Client: The target is UPF0102 protein CMC80_04745 from a Flavobacteriaceae bacterium, and the binder is a 75-residue minibinder.

Target sequence: MNTTIRGRIGEGVAAESFQKQGFIILKRNYRFGRAEVDIIAQKGNILAIVEVKRRSNTYFGDPQSFVYKKQQRSLITAANHYVNSNHLDVNVRFDVVSIVGEQPKIDIQIIENAFYPFL

Starting binder: MSPEERRIVERYYRALQRRLRALERRYRAEEAEVARRDGGLSPEVARRIYERMERAMEALMEEEGRIAREALARR

This is the structural model for those sequences.
């Protein structure tokens, strides 16, 4: 299975997980300039900006270690553009979904608030 | 993260959102003016405007980040 196919399967599993939690999937593979967001989902006044990451082993340490500062800035700019373009009044949350394993035994870990801006 | 730290971060993040929105509006206005004046917007010109906007946004986020971290350190 090539990397592109595995990436899309992981995103599908992640999207389904958010839907089961009551989120509506607004966008997948959203782009603004060079910035890209895997999933944008909304539940009430929460807008989740979701990155799906393939992980080779069990999660360690500080959740903010999942997203480097450059990627954090990229996600912030994409989120800001989406919110402004759609005139949303929401609280933005930055989440990571970590995918471990391969089909049929894919395990996911959802890390809500994987980072806060400026930390 | 303590509730106090969360409030500080959220306050500065909302300030950042407002400033990023204003910055994006200025670059979109420039893009529109160039397109009107030139009868369109070439890919090269569009790319250069985007690159300037991206650098300005990065600088803004760095500035706001420094200010937010200083505020967190003072509490």
């Amino acid at each position: 299975m090539n990397t592109t196919i595995r990436g899309r399967i992981g995103e599908g599993v992640a999207a389904e997980s958010f839907q089961k939690q009551g989120f509506i999937i607004l966008k997948r593979n959203y782009r603004f300039g060079r910035a890209e967001v895997d999933i944008i989902a909304q539940k009430g006044n929460i807008l989740a900006i979701v990155e799906v990451k393939r992980r080779s082993n069990t999660y360690f340490g500080d959740p903010q270690s999942f997203v480097y500062k450059k990627q954090q800035r990229s996600l912030i700019t994409a989120a800001n553009h989406y919110v402004n373009s759609n005139h949303l009044d929401v609280n933005v949350r930055f989440d990571v979904v970590s995918i471990v394993g391969e089909q049929p035994k894919i395990d996911i870990q959802i890390i809500e608030n994987a980072f806060y801006p400026f930390l | 993260m303590s509730p106090e730290e969360r409030r500080i971060v959220e306050r500065y993040y909302r300030a950042l959102q407002r400033r990023l929105r204003a910055l994006e509006r200025r670059y979109r206005a420039e893009e529109a003016e160039v397109a009107r004046r030139d009868g369109g917007l070439s890919p090269e010109v569009a790319r250069r405007i985007y690159e300037r906007m991206e650098r300005a946004m990065e600088a803004l986020m760095e500035e706001e980040g420094r200010i937010a971290r200083e505020a967190l350190a003072r509490r």

What does the site look like?

Consultant: It spans a helix, strands and loops of the target. The binder's first helix lies against target F94 and the largely hydrophobic loop from Y116 to L119, and also reaches target H81 and N84. Its second helix meets target R73, I76, F118 and the loop from F32 to R34. All the structures and binding effects we discuss are computed predictions, not measurements.

Client: What does the replacement E64Q do in the second helix?

Consultant: Predicted affinity is about unchanged. The glutamate only grazes target F118, while the neutral glutamine rests against the ring. That closer contact brings no clear benefit, so the starting design remains the current lead.

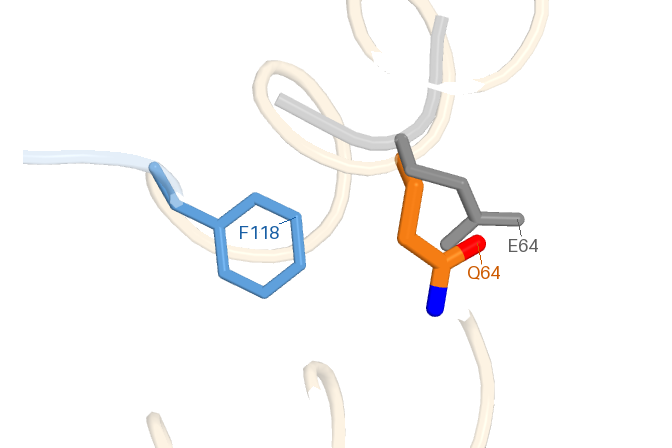
E64Q beside target F118, with the old side chain in gray, the new one in orange and the target in blue. The close-ups each come from a single predicted structure, whose polar contacts are dashed; the text goes by what most predictions agree on, which may be fewer bonds.

Client: And Y13R, in the first helix?

Consultant: It is expected to hurt badly. The tyrosine sits against target F94, P117 and F118, whereas the mutant has no reliable modelled placement. A flexible, charged side chain is probably a poor substitute for a ring on this nonpolar patch.

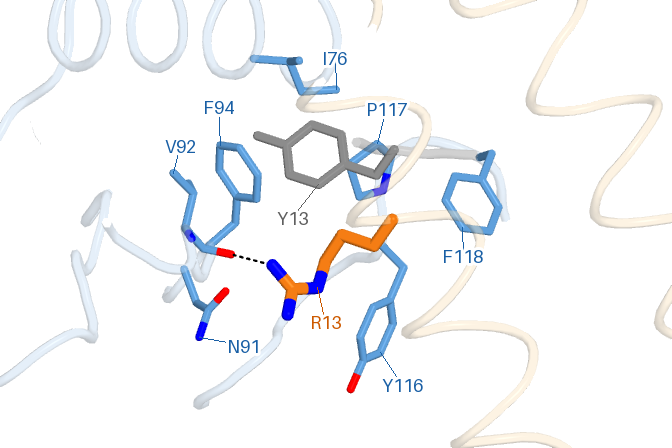
Y13R with target residues including F94, P117 and F118.

Client: How does M57F fare in the second helix?

Consultant: Predicted affinity rises sharply, and this mutant becomes the current lead. Methionine hardly reaches target T77, but phenylalanine lies against both T77 and N80, suggesting that a broad, rigid ring covers the target helix better. Elsewhere, binder Y13 leaves target F94 and gains a hydrogen bond to the backbone of target V92, while binder Q17 gains one to target N91.

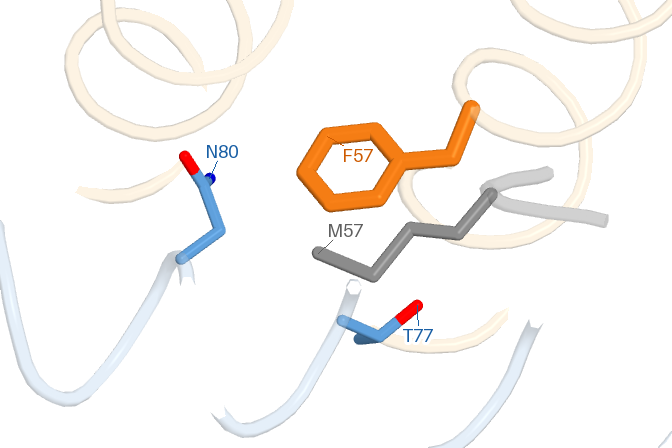
M57F with target T77 and N80.

Client: With F57 carried forward, what about L16A in the first helix?

Consultant: It underperforms in silico by a wide margin. Leucine presses on target F118, which the short alanine scarcely reaches. Nearby packing rearranges, and binder Q17 loses its hydrogen bond to target N91. The likely cost is the loss of nonpolar bulk against the F118 ring.

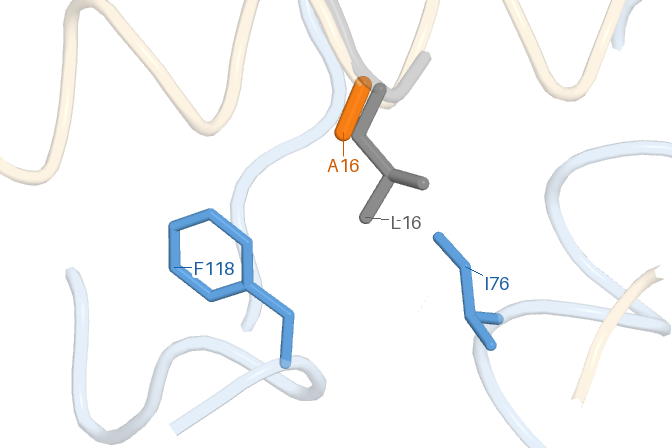
L16A with target I76 and F118.

Client: What happens with G65L in the second helix?

Consultant: Predicted affinity falls steeply. Glycine lies just within reach of target F118, and with leucine no dependable complex emerges. There may be too little room here for a bulky side chain.

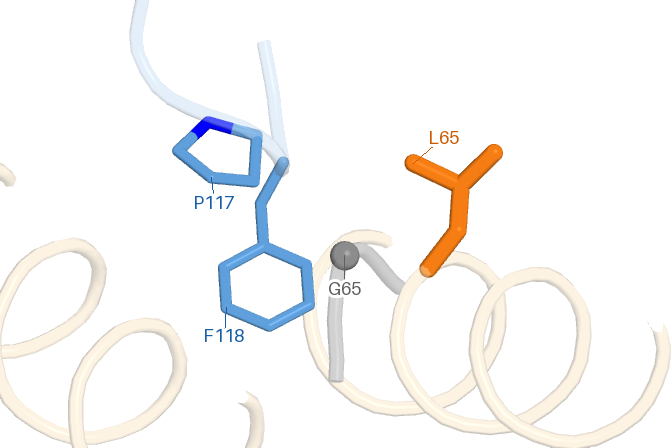
G65L with target P117 and F118.

Client: What about Q17R in the first helix?

Consultant: It is expected to reduce affinity greatly. Glutamine hydrogen-bonds to target N91 and the V92 backbone. Arginine makes neither bond and only brushes target N80, V83, N84, V90 and V92, so it seems ill suited in length or geometry to this strand. Binder E10 also lets go of target Y116, and new packing by binder M1 on target Y116 and L119 does not compensate.

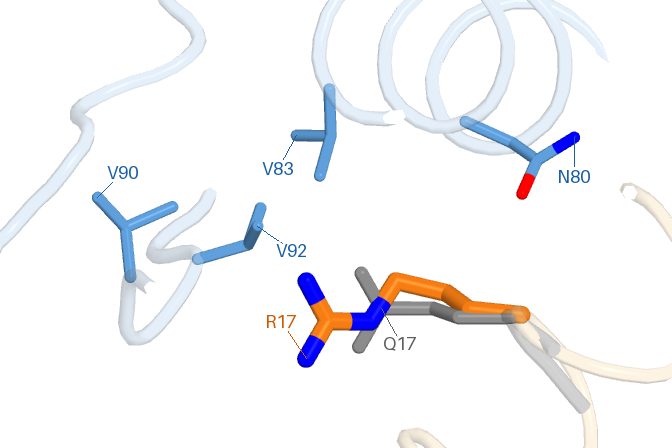
Q17R with target N80, V83, V90 and V92, the old binder laid onto the new pose.

Client: Back at binder position 16, how does L16K do?

Consultant: It is far inferior by the score. Where leucine lies against target F118, lysine leaves the binder without a trustworthy docking position. Taken with the alanine result, this suggests that the position needs both bulk and nonpolar character.

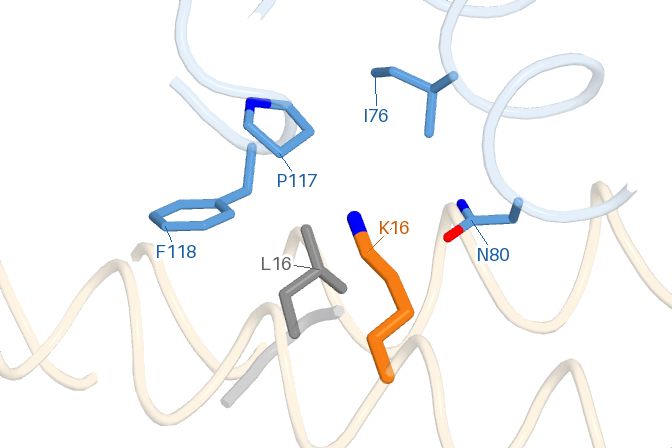
L16K with target I76, N80, P117 and F118.

Client: And the replacement Y13L?

Consultant: It is expected to hurt severely. In the current lead, tyrosine contacts target V92, Y116, P117 and F118 and hydrogen-bonds to the V92 backbone. The leucine mutant cannot be placed with confidence. Hydrophobicity alone appears insufficient, since leucine lacks both the flat ring and the hydrogen-bond donor.

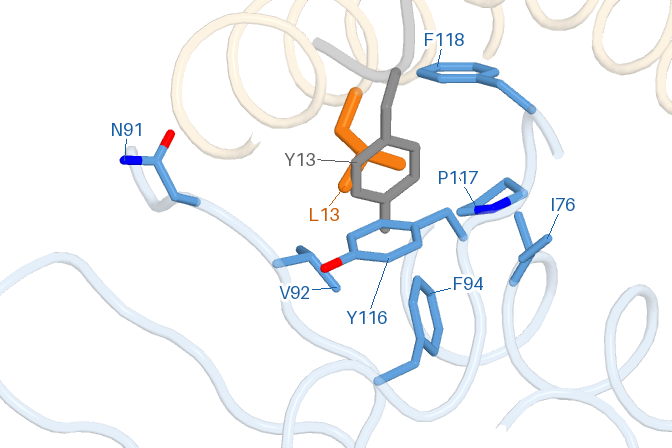
Y13L with target residues including V92, Y116, P117 and F118.

Client: What does L20I do in the first helix?

Consultant: Predicted affinity falls a long way. Leucine rests on target I76, and its backbone hydrogen-bonds to target N80. The mutant gives no convincing bound arrangement, so the cause is uncertain. Isoleucine is the same size but branches closer to the backbone, which may spoil the fit.

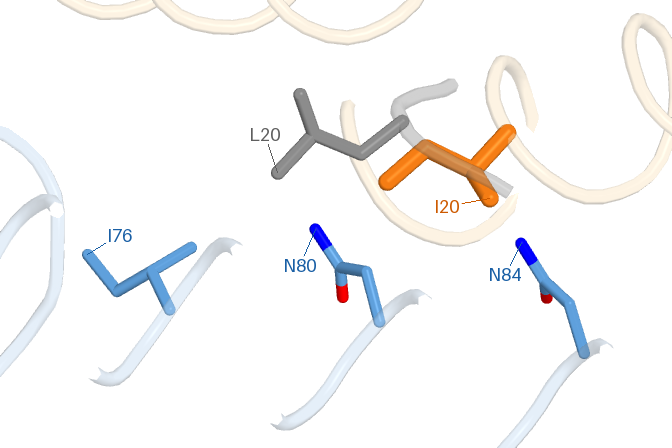
L20I with target I76, N80 and N84.

Client: How about Y50F in the second helix?

Consultant: This mutant underperforms in silico. Both rings lie against target F32 and G33, so the local contacts do not explain the drop. Hydrogen bonds disappear elsewhere, from binder Q17 to target N91 and from binder E24 to target N84, but their link to the missing hydroxyl is unclear.

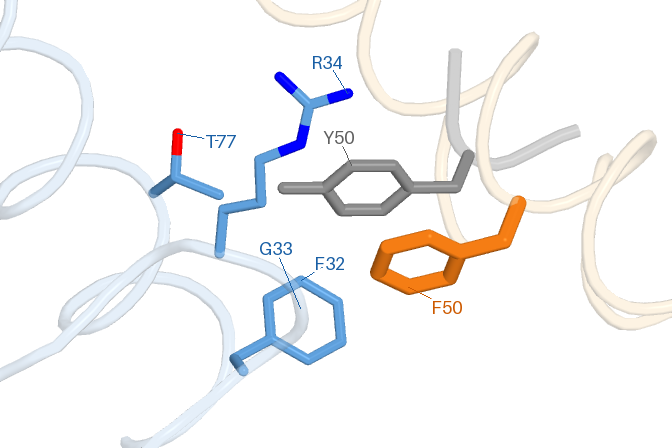
Y50F with target F32, G33, R34 and T77.

Client: What is the prediction for Q17H?

Consultant: It is expected to reduce affinity substantially. Glutamine's bonds to target N91 and the V92 backbone give way to a complex too uncertain to interpret. Histidine can form hydrogen bonds too, but presumably its ring cannot put a donor and acceptor where the amide does.

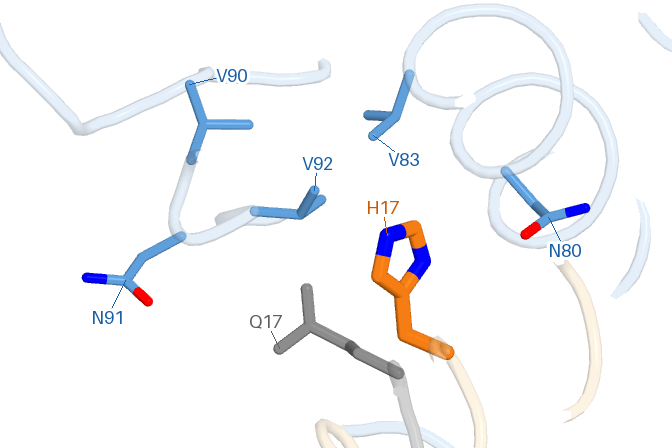
Q17H with target residues including V90, N91 and V92.

Client: And E10D, early in the first helix?

Consultant: Predicted affinity falls. Aspartate keeps the charge and the hydrogen bond to target Y116, but loses glutamate's packing against that residue, probably because it is one methylene shorter. The bond from binder Q17 to target N91 also goes.

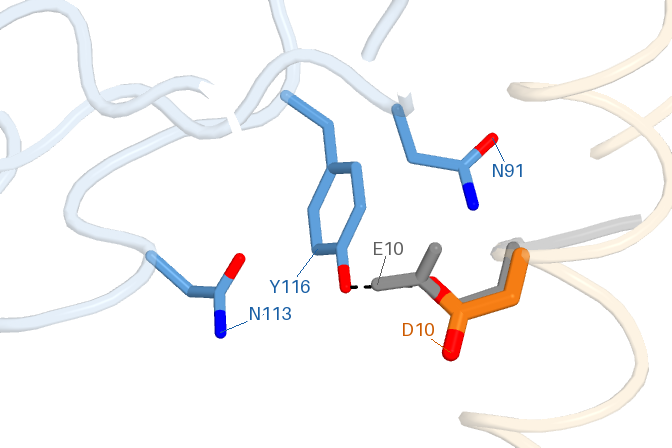
E10D with target N91, N113 and Y116.

Client: How does Y12W fare in the same helix?

Consultant: It is much inferior by the score. Tyrosine lies against target F118, while tryptophan only skims it. Binder Y13 also loses its hold on target V92, and binder Q17 its bond to target N91. The larger ring may fit poorly and unsettle its neighbors.

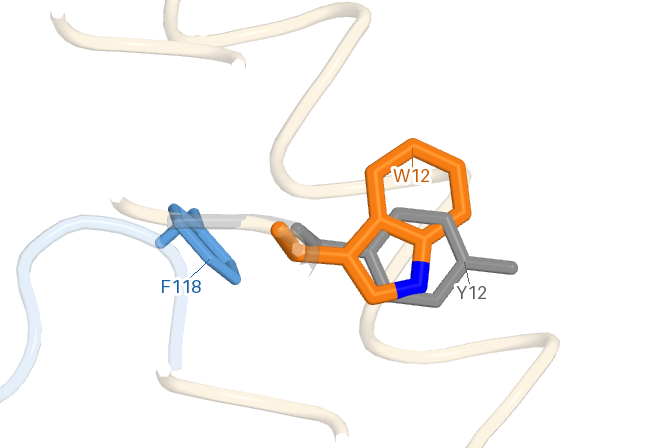
Y12W with target F118.

Client: How does Y13W fare?

Consultant: It is expected to enhance affinity, and it joins F57 in the current lead. Tryptophan keeps tyrosine's contacts with target V92, Y116, P117 and F118, including the V92 backbone hydrogen bond, and also reaches I76 and F94. The indole plausibly fills this hydrophobic patch more fully while still offering a donor, a combination that neither arginine nor leucine provides. Among other shifts, binder E10 gains a bond to target N91, binder Y50 meets target T77, and binder M61 leaves target R73.

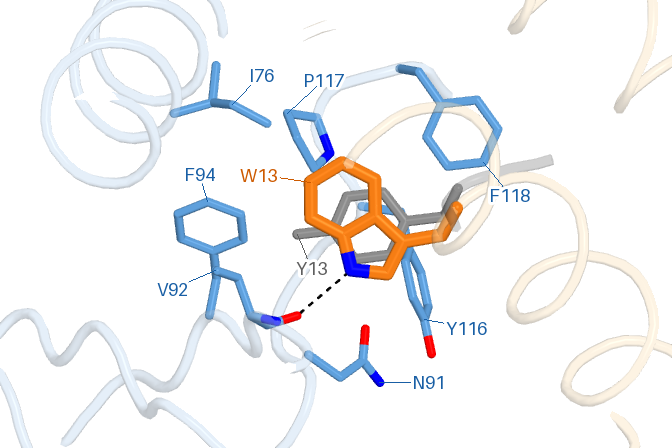
Y13W with target residues including I76, V92, F94, Y116, P117 and F118.

Client: On that background, what does M61L do in the second helix?

Consultant: Predicted affinity holds about level, so the current lead stands. Leucine keeps methionine's packing on target P117 and F118 but gives up I76. Either nonpolar side chain seems adequate here.

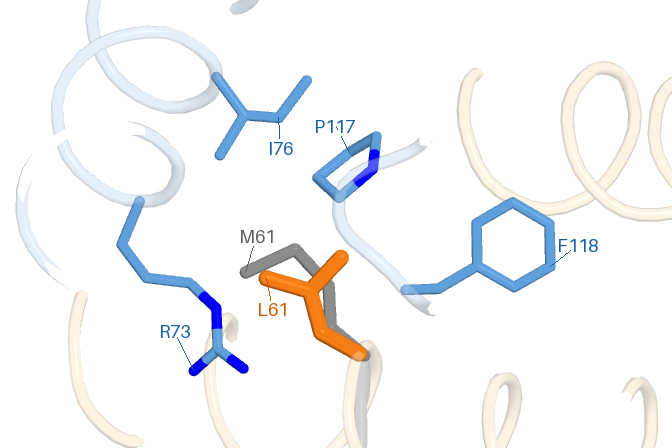
M61L with target R73, I76, P117 and F118.

Client: What about Y50F now that the binder has W13?

Consultant: This time it roughly ties by the score, and Y50 stays. Phenylalanine preserves the packing on target F32, G33 and T77 but loses tyrosine's hydrogen bond to the R34 backbone. Binder E10 also loses its bond to target N91. The ring appears sufficient in this design, which shows how one replacement can fare differently on different backgrounds.

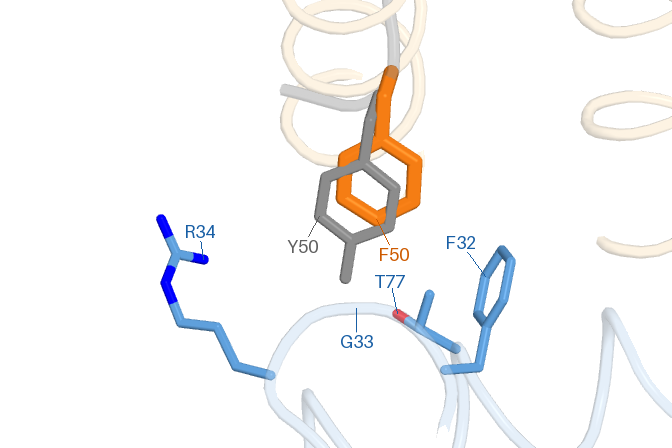
Y50F with target F32, G33, R34 and T77.

Client: And L23I in the first helix?

Consultant: It is expected neither to help nor to hurt, and is not kept. Neither side chain makes lasting contact with the target, which may be why this swap is tolerated here and not at binder position 20. Hydrogen bonds from binder E10 to target N91, and from the backbone of binder L20 and R21 to target N80, drop out at no evident cost.

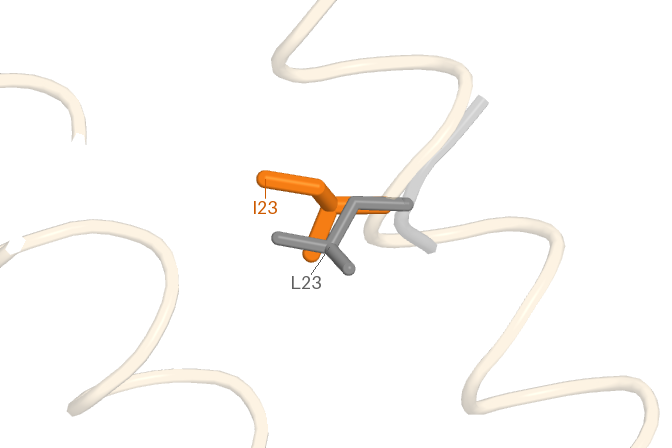
L23I, with no target residue close enough to be drawn.

Client: What does E58D do in the second helix?

Consultant: It performs about equally in silico, so the current lead is unchanged. Glutamate lies against target R73, whereas aspartate forms a salt bridge with it, and binder M61 regains contact with that arginine. The charge pair may only repay the cost of displacing water from both groups.

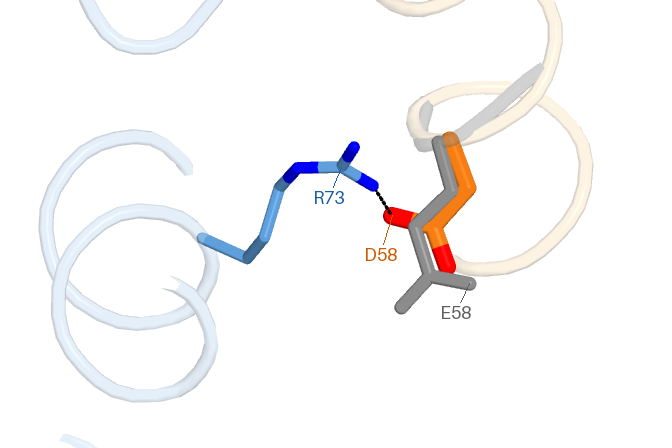
E58D with target R73.

Client: Which design comes out best overall?

Consultant: The one carrying M57F and Y13W, whose predicted affinity is far above that of the start and whose interface is modelled with confidence.

Final binder: MSPEERRIVERYWRALQRRLRALERRYRAEEAEVARRDGGLSPEVARRIYERMERAFEALMEEEGRIAREALARR

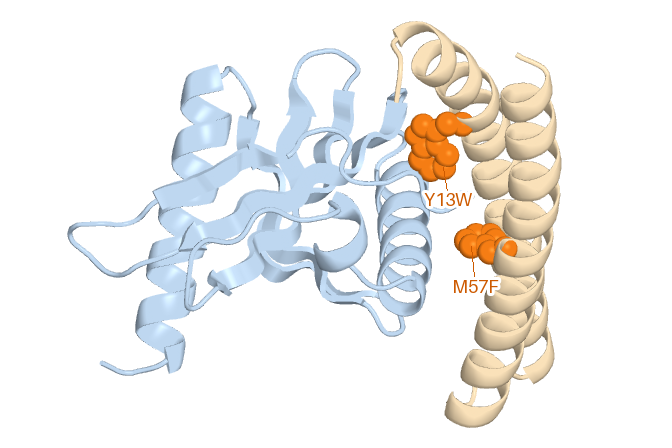
The whole final complex, with the target in pale blue, the binder in pale orange and the side chains from Y13W and M57F as orange spheres.

Client: So what does this target want from a binder?

Consultant: The predictions favor aromatic anchors on both helices. Binder position 13 does best with a large ring bearing a hydrogen-bond donor, which covers target I76, F94 and Y116 to F118 while bonding to the V92 backbone. Binder position 57 prefers phenylalanine to methionine against target T77 and N80.

Around these, the predictions favor binder Y12 and L16 on target F118, binder L20 on target I76, and glycine at binder position 65. The polar contacts seem to depend on reach and shape, with glutamine at binder position 17 for target N91 and V92, and glutamate at binder position 10 for target Y116.

They argue against losing the ring at binder position 13, shrinking or charging 16, enlarging 12 or 65, moving the branch at 20, shortening 10, or trading the amide at 17 for arginine or histidine. Binder positions 23, 58, 61 and 64 accept the conservative replacements tried without predicted gain, and tyrosine is the safer ring at 50.